Side-chain changes in a nanobody directed at the Sin1 CRIM domain

The target is the CRIM domain of Sin1, a subunit of target of rapamycin complex 2 in Schizosaccharomyces pombe. Its modelled site consists mostly of loops and mixes acidic, hydrophobic and a few basic side chains.

Target sequence: TSALRALLEHKENSSQNGPLAENFATFSGHAESNALRLNIYFPSSESPSKPLFVELRKNVLVSEAIGYILLQYVNQQLVPPIEDEAQNPNYWNLRIVEDDGELDEDFPALDRVGPLSKFGFDAFALVKATPAQIKENQ

Starting nanobody sequence: QVQLVESGGGLVQPGGSLRLSCAASGFKFRYAKMTWVRQAPGKGPEWIADISGSGKTYRDDSTKGRFTISRDNAKNTLYLQMTSLKPEDTALYYCTALVLSRSRTGSLEEYRGPGTQVTVSS

Predicted complex (target, then binder):
């Protein structure tokens, strides 16, 4: 039963990180006149100063936007590839950026249950959550 | 300490123009969504326009394009340009700021200035 338990725990972890497209493609703002049009920076990528342009539905929550942004990272094949376990919105947060895409370390990650449009910014960074934050995000 | 201080109000004749200013301090202005609101005596507050940190604007069409919101992030100042003023524009005009909290929750906090009076009459 110990070996079976280890297999089930491994499979459960993989299931928790399930396909990004199935869960988040619906938040695309493509072809919507009122979409949120954002530049997203990826400090953990090989091109941290180069944003990815994304379009999201106006009414998305921060948590939903994170999942959609991860989907865009994977679909655009940005480097380095994100490991399967970290293809989970709970492993990431959004943070505000300065004009050049650099993080302001004095500000925390955005409230995940808040509507993204309420924050009133055109650019954000997707950053890795700390282990404590991953627990809080679940 | 967050402070918002409006200025530029006063008495003006119908058809006139005014430019209101809202000087901000105590927070990183460029990260705040800023709003102009007015309130006439005996009425509830009326949203006029807001502007994002990057300069995207939204306005209520009730002013028929007579009012323009803008900001100067280098001067930490929000503006409202008002033209073709009418007696029904008489109100206390104030700015608000939605400021990203430095707390661990990453929530927004709203601040309001004391306002500047605009009176449109002959």

The binder is a 122-residue nanobody with binding loops CDR1, CDR2 and CDR3, and both chains are numbered sequentially, without an antibody scheme. All structures and binding outcomes here are computational predictions, and none comes from an assay.

1. Consider Lys33Tyr in CDR1, which is predicted to improve binding over the start and is kept. The starting design has no reliable placement on the target, whereas Tyr33 now rests against target Lys118. Removing a positive charge beside that lysine plausibly relieves repulsion.

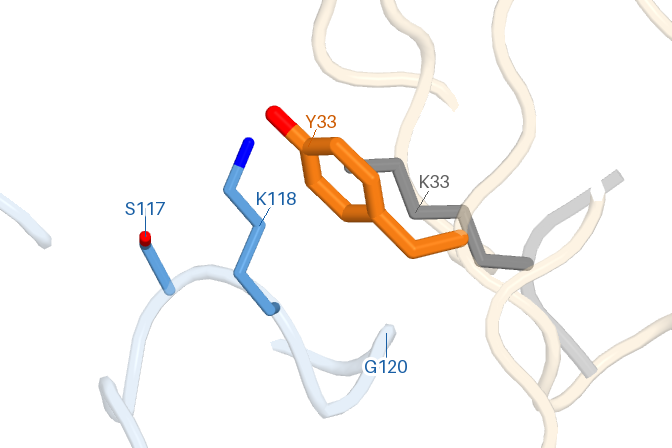
Lys33Tyr, with the old side chain in gray, the new in orange, and target Ser117, Lys118 and Gly120 in blue. Each close-up shows one of several predicted models, with close polar atoms joined by dashes; a bond that most other predictions lack is treated as absent in the text.

2. Given Tyr31Trp in CDR1 and Thr105Ala in CDR3, the model would expect diminished binding, so neither is retained. Tryptophan preserves the packing against target Ile96, Phe107 and Phe121 and reaches Glu98, but loses the tyrosine's hydrogen bond to target Asp104. Position 105 only grazes the target either way. The missing bond may matter, although the changes are not separated.

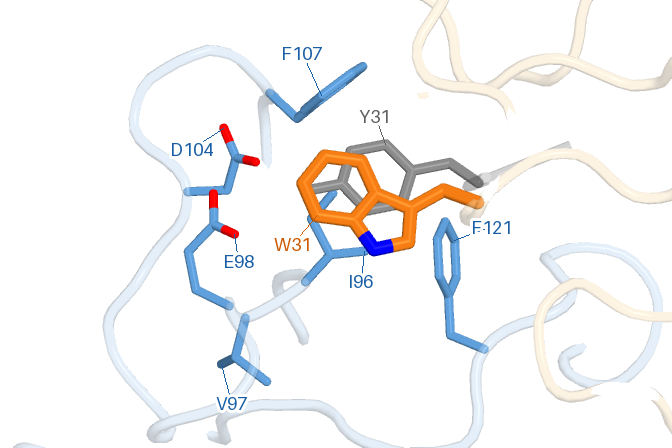
Tyr31Trp with target Ile96, Glu98, Asp104, Phe107 and Phe121.

3. Judged against the best design so far, Tyr33Leu with Arg104Gly in CDR3 confers improved predicted binding, and both are carried forward. Leu33 still lies against target Lys118 and adds target Gly120, although binder Asp50 loses its salt bridge to that lysine. Binder position 104 merely brushes target Pro108 before and after. A better fit of leucine is one possible explanation.

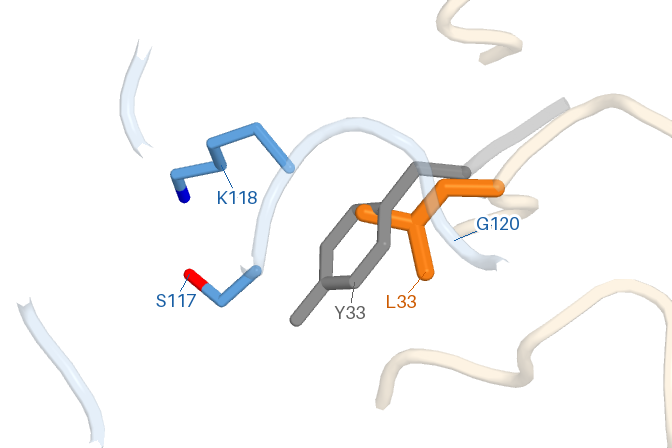
Tyr33Leu with target Ser117, Lys118 and Gly120.

4. Consider Lys56Ser in CDR2, which tends to improve modelled binding slightly and is adopted. The lysine has only marginal contact with target Arg37 and Asp122, and the serine has no persistent partner. The contacts do not explain this small gain.

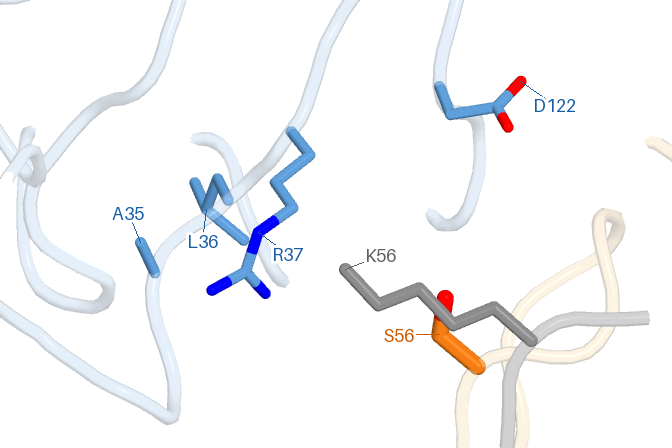
Lys56Ser with target Arg37 and Asp122.

5. Given Ser103Tyr, Gly106Arg and Leu108Ile in CDR3, the model would expect greatly diminished binding, and all are discarded. Beforehand, Gly106 forms a main-chain hydrogen bond with target Asp111, Leu108 lies against target Lys118 and Phe119, and Ser103 has no lasting contact. Afterwards the binder cannot be placed reliably. Replacing a flexible glycine or reshaping the leucine could disturb the loop, but no single change can be blamed.

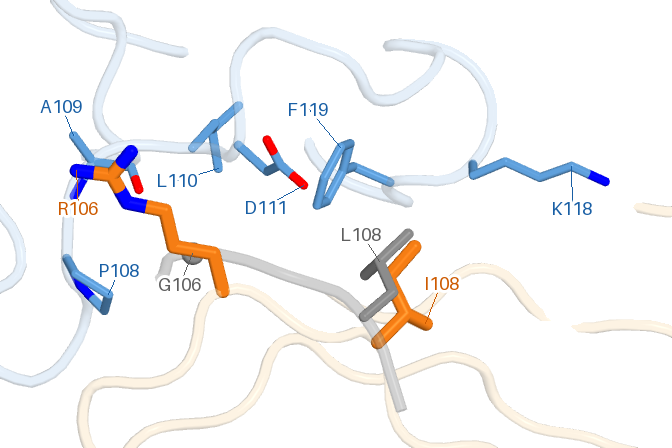
Gly106Arg and Leu108Ile with target Asp111, Lys118 and Phe119.

6. Judged against the best design so far, the combination of Leu33Ser, Ser54Asn and Leu108Tyr confers much weaker predicted binding and is dropped. It alters both leucines that meet target Lys118, along with the CDR2 serine bonded to target Asp122, and leaves the binding geometry uncertain. Lost hydrophobic surface at 33 or excess bulk at 108 may contribute.

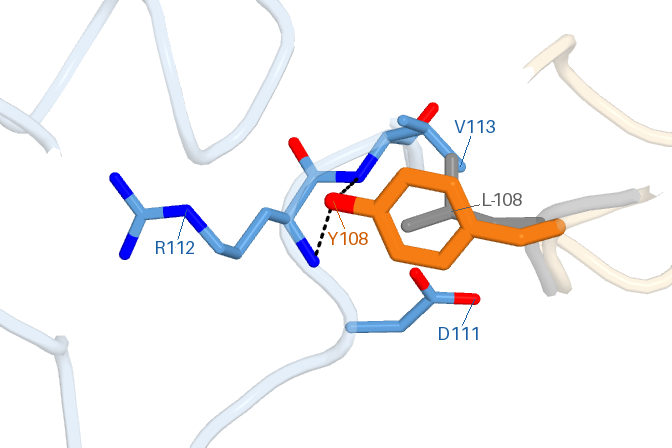
Leu108Tyr, with the old binder superimposed on the new pose, beside target Asp111, Arg112 and Val113.

7. Consider Arg102Gln and Ser103Thr in CDR3, which together leave computed binding about the same and are not kept. Gln102 retains contact with target Phe107 but gives up the salt bridge to target Asp106, while Thr103 just reaches target Pro108. That salt bridge therefore appears dispensable.

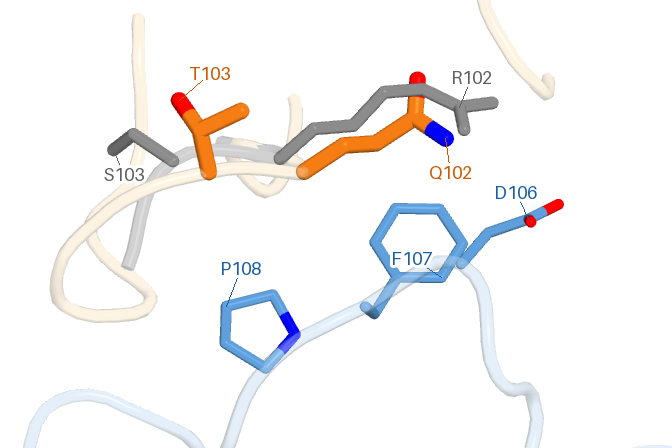
Arg102Gln and Ser103Thr with target Asp106, Phe107 and Pro108.

8. Given Ser52Asn in CDR2 with Gly104Asp and Thr105Ser in CDR3, the model would expect improved binding, and all are carried forward. Asn52 keeps the serine's contact with target Gly120 and adds a hydrogen bond to target Asp122. Binder Ser56 also bonds to that aspartate, and Ser54 switches to its backbone. Since binder positions 104 and 105 still touch only lightly, this polar network is a likely, though unisolated, source of the gain.

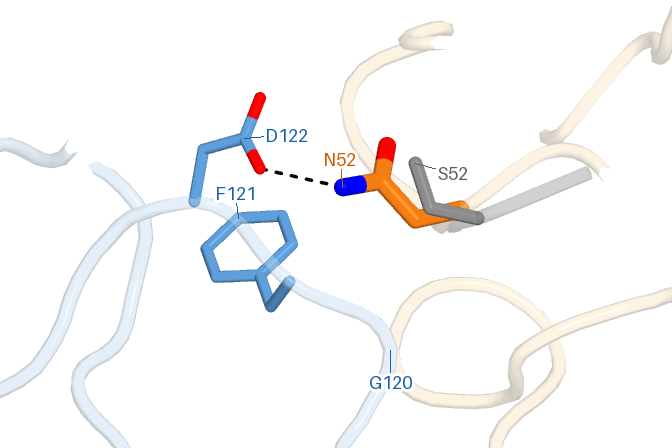
Ser52Asn with target Gly120, Phe121 and Asp122.

9. Judged against the best design so far, Leu98Ala in CDR3 confers diminished predicted binding, so leucine stays. Leu98 presses against target Lys118, which alanine scarcely reaches, suggesting that the lysine's long aliphatic stem benefits from hydrophobic cover. Farther away, binder Lys28 and Arg30 lose their salt bridges to target Asp104 and Asp99.

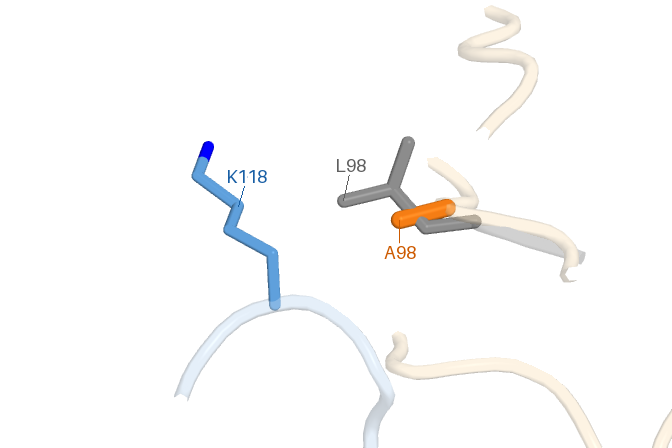
Leu98Ala with target Lys118.

10. Consider Ser56Lys and Ser105Thr, which tend to leave predicted binding alone and are not adopted. Lys56 trades the hydrogen bond to target Asp122 for packing against it and a bond to the backbone of target Arg37, perhaps an even exchange. Either residue at 105 skims target Ala109, Leu110 and Asp111.

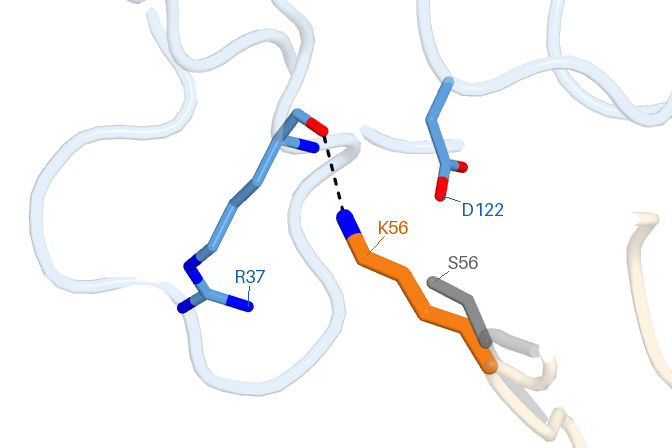
Ser56Lys with target Arg37 and Asp122.

11. Given Leu100Val in CDR3, the model would expect improved binding, and valine is kept. It gives up target Leu110 but remains seated on target Ile96, Phe107 and Phe119. Binder Tyr31 meanwhile gains contact with target Phe121 and a hydrogen bond to the backbone of target Val97. The shorter side chain may let CDR1 settle more closely onto the shared hydrophobic patch.

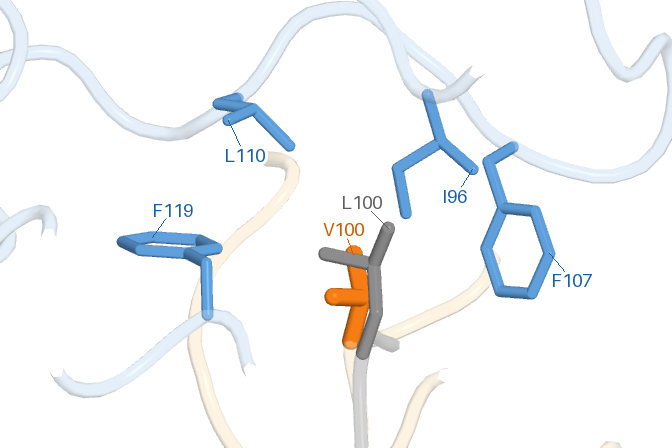
Leu100Val with target Ile96, Phe107, Leu110 and Phe119.

12. Judged against the best design so far, Lys28Arg in CDR1 with Gly106Glu confers sharply diminished predicted binding and is set aside. Lys28 pairs with target Asp104 and Asp106, and Gly106 bonds to the backbone of target Asp111, but the variant has no dependable docked arrangement. Arginine conserves the charge, so suspicion falls on placing glutamate beside an aspartate where glycine's flexibility may be needed. Step 5 fits this reading, though neither step isolates position 106.

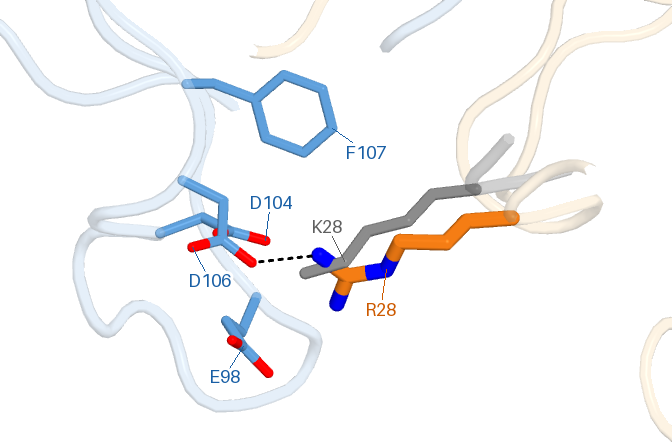
Lys28Arg with target Glu98, Asp104, Asp106 and Phe107.

13. Consider Ser56Lys and Tyr58Asp in CDR2, which are predicted to improve binding slightly and are both retained. Where binder Tyr58 leans on target Lys58, the aspartate forms a salt bridge with it. Lys56 forfeits the serine's hydrogen bond to target Asp122 and makes only glancing contact, so the new charge pair seems the likelier contributor.

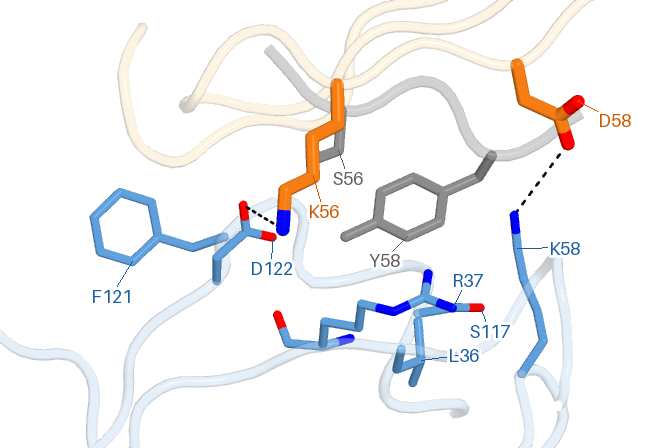
Tyr58Asp and Ser56Lys with target Arg37, Lys58 and Asp122.

14. Given Lys56Arg, the model would expect essentially unaltered binding, and lysine stays. Arginine turns a faint contact with target Asp122 into a salt bridge. That aspartate already has partners in binder Asn52 and Ser54, which may be why another adds little.

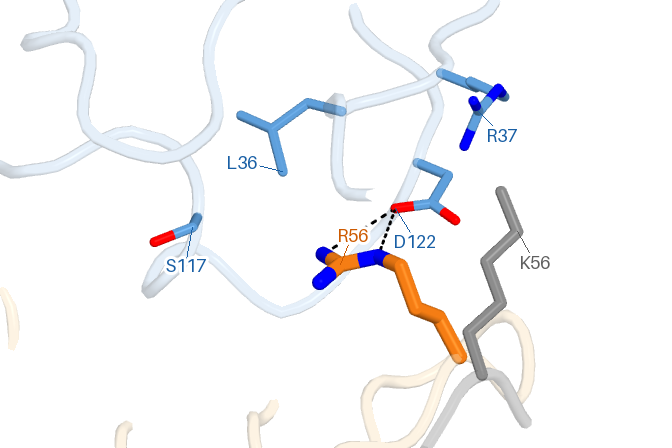
Lys56Arg with target Arg37, Ser117 and Asp122.

15. Judged against the best design so far, Lys56Ser confers no appreciable change in predicted binding and is not taken up. Serine regains the hydrogen bond to target Asp122 that lysine lacks, while binder Arg102 loses its packing against target Phe107. Comparison with step 4 suggests that the effect of this change is small and depends on its surroundings.

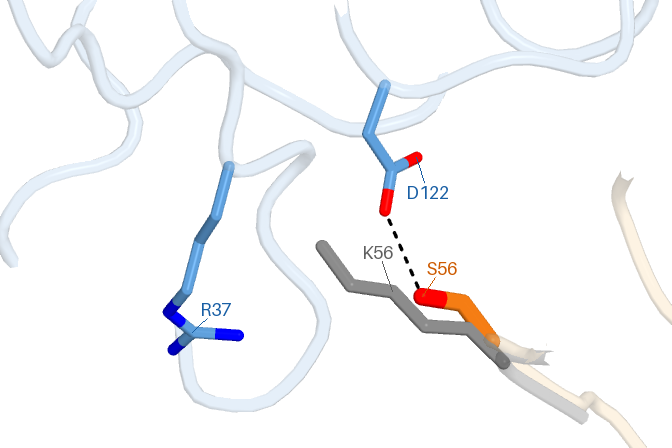
Lys56Ser beside target Arg37 and Asp122.

16. Consider Ser54Lys and Lys56Tyr, which are predicted to worsen binding severely and are rejected. Lys54 loses the serine's hydrogen bond to target Asp122 and forms a salt bridge with target Asp99, while position 56 remains peripheral. Binder Lys28 loses its bridge to target Asp104 and its packing against target Asp106 and Phe107. The long lysine may pull the binder out of register, although the tyrosine could also contribute.

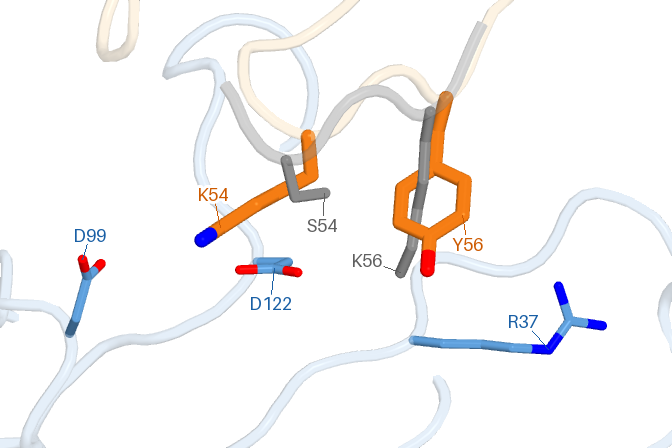
Ser54Lys and Lys56Tyr with target Arg37, Asp99 and Asp122.

17. Given Arg30Lys, Tyr31Lys and Asp104Glu, the model would expect roughly unaltered binding, so none is kept. Lys30 preserves the salt bridge to target Asp99, and binder position 104 still only brushes target Pro108. Lys31 loses the tyrosine's contact with target Ile96, but lies along target Phe107 and Phe121 and pairs with target Glu98 and Asp104. Its aliphatic stem and charged tip apparently substitute for the ring and hydroxyl.

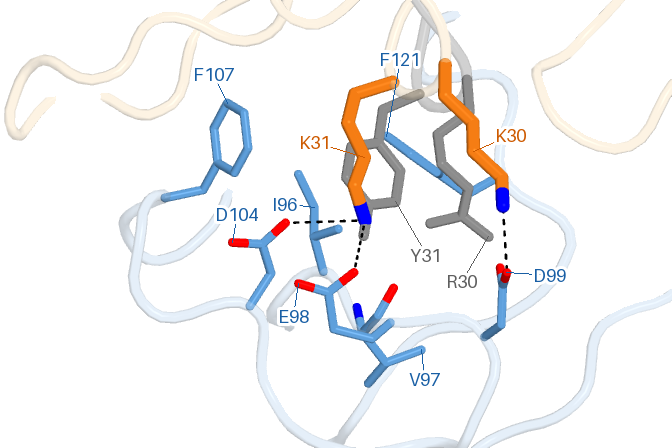
Tyr31Lys and Arg30Lys with target Glu98, Asp99, Asp104, Phe107 and Phe121.

The best design overall is that of step 13, which has a confidently modelled interface and far better predicted binding than the start. It carries Lys33Leu, Ser52Asn, Tyr58Asp, Leu100Val, Arg104Asp and Thr105Ser, with position 56 back at lysine.

Final nanobody sequence: QVQLVESGGGLVQPGGSLRLSCAASGFKFRYALMTWVRQAPGKGPEWIADINGSGKTDRDDSTKGRFTISRDNAKNTLYLQMTSLKPEDTALYYCTALVVSRSDSGSLEEYRGPGTQVTVSS

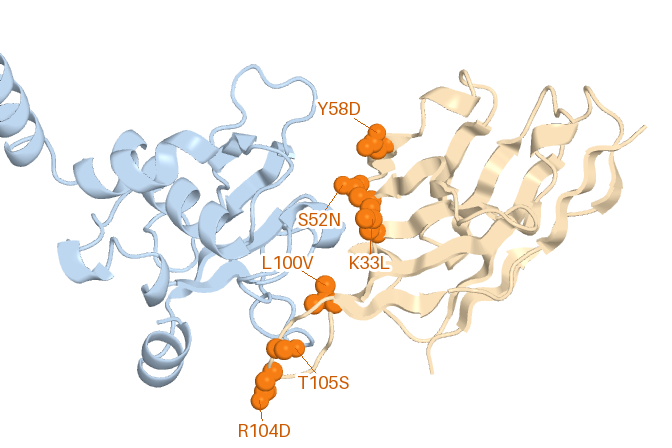
The final complex, with the target in pale blue, the binder in pale orange and side chains that differ from the start as orange spheres.

The predictions favor a binder that covers target Ile96, Phe107, Phe119 and Phe121 with a compact valine at 100 and a residue at 31 that combines a nonpolar body with a polar tip. Around target Lys118 they favor hydrophobic side chains, here leucines at 33, 98 and 108. Polar partners complete the interface: Asn52 and Ser54 for target Asp122, basic residues at 28 and 30 for target Asp104, Asp106 and Asp99, and perhaps aspartate at 58 for target Lys58. Glycines at 53 and 106 supply backbone hydrogen bonds to target Gly120 and Asp111, whereas salt bridges from 56 or 102 appear optional.

The predictions disfavor lysine at 33 and trimming Leu98 to alanine. On the less certain evidence of combined changes, they also argue against tryptophan at 31, larger residues at 54, and replacing Gly106 or Leu108.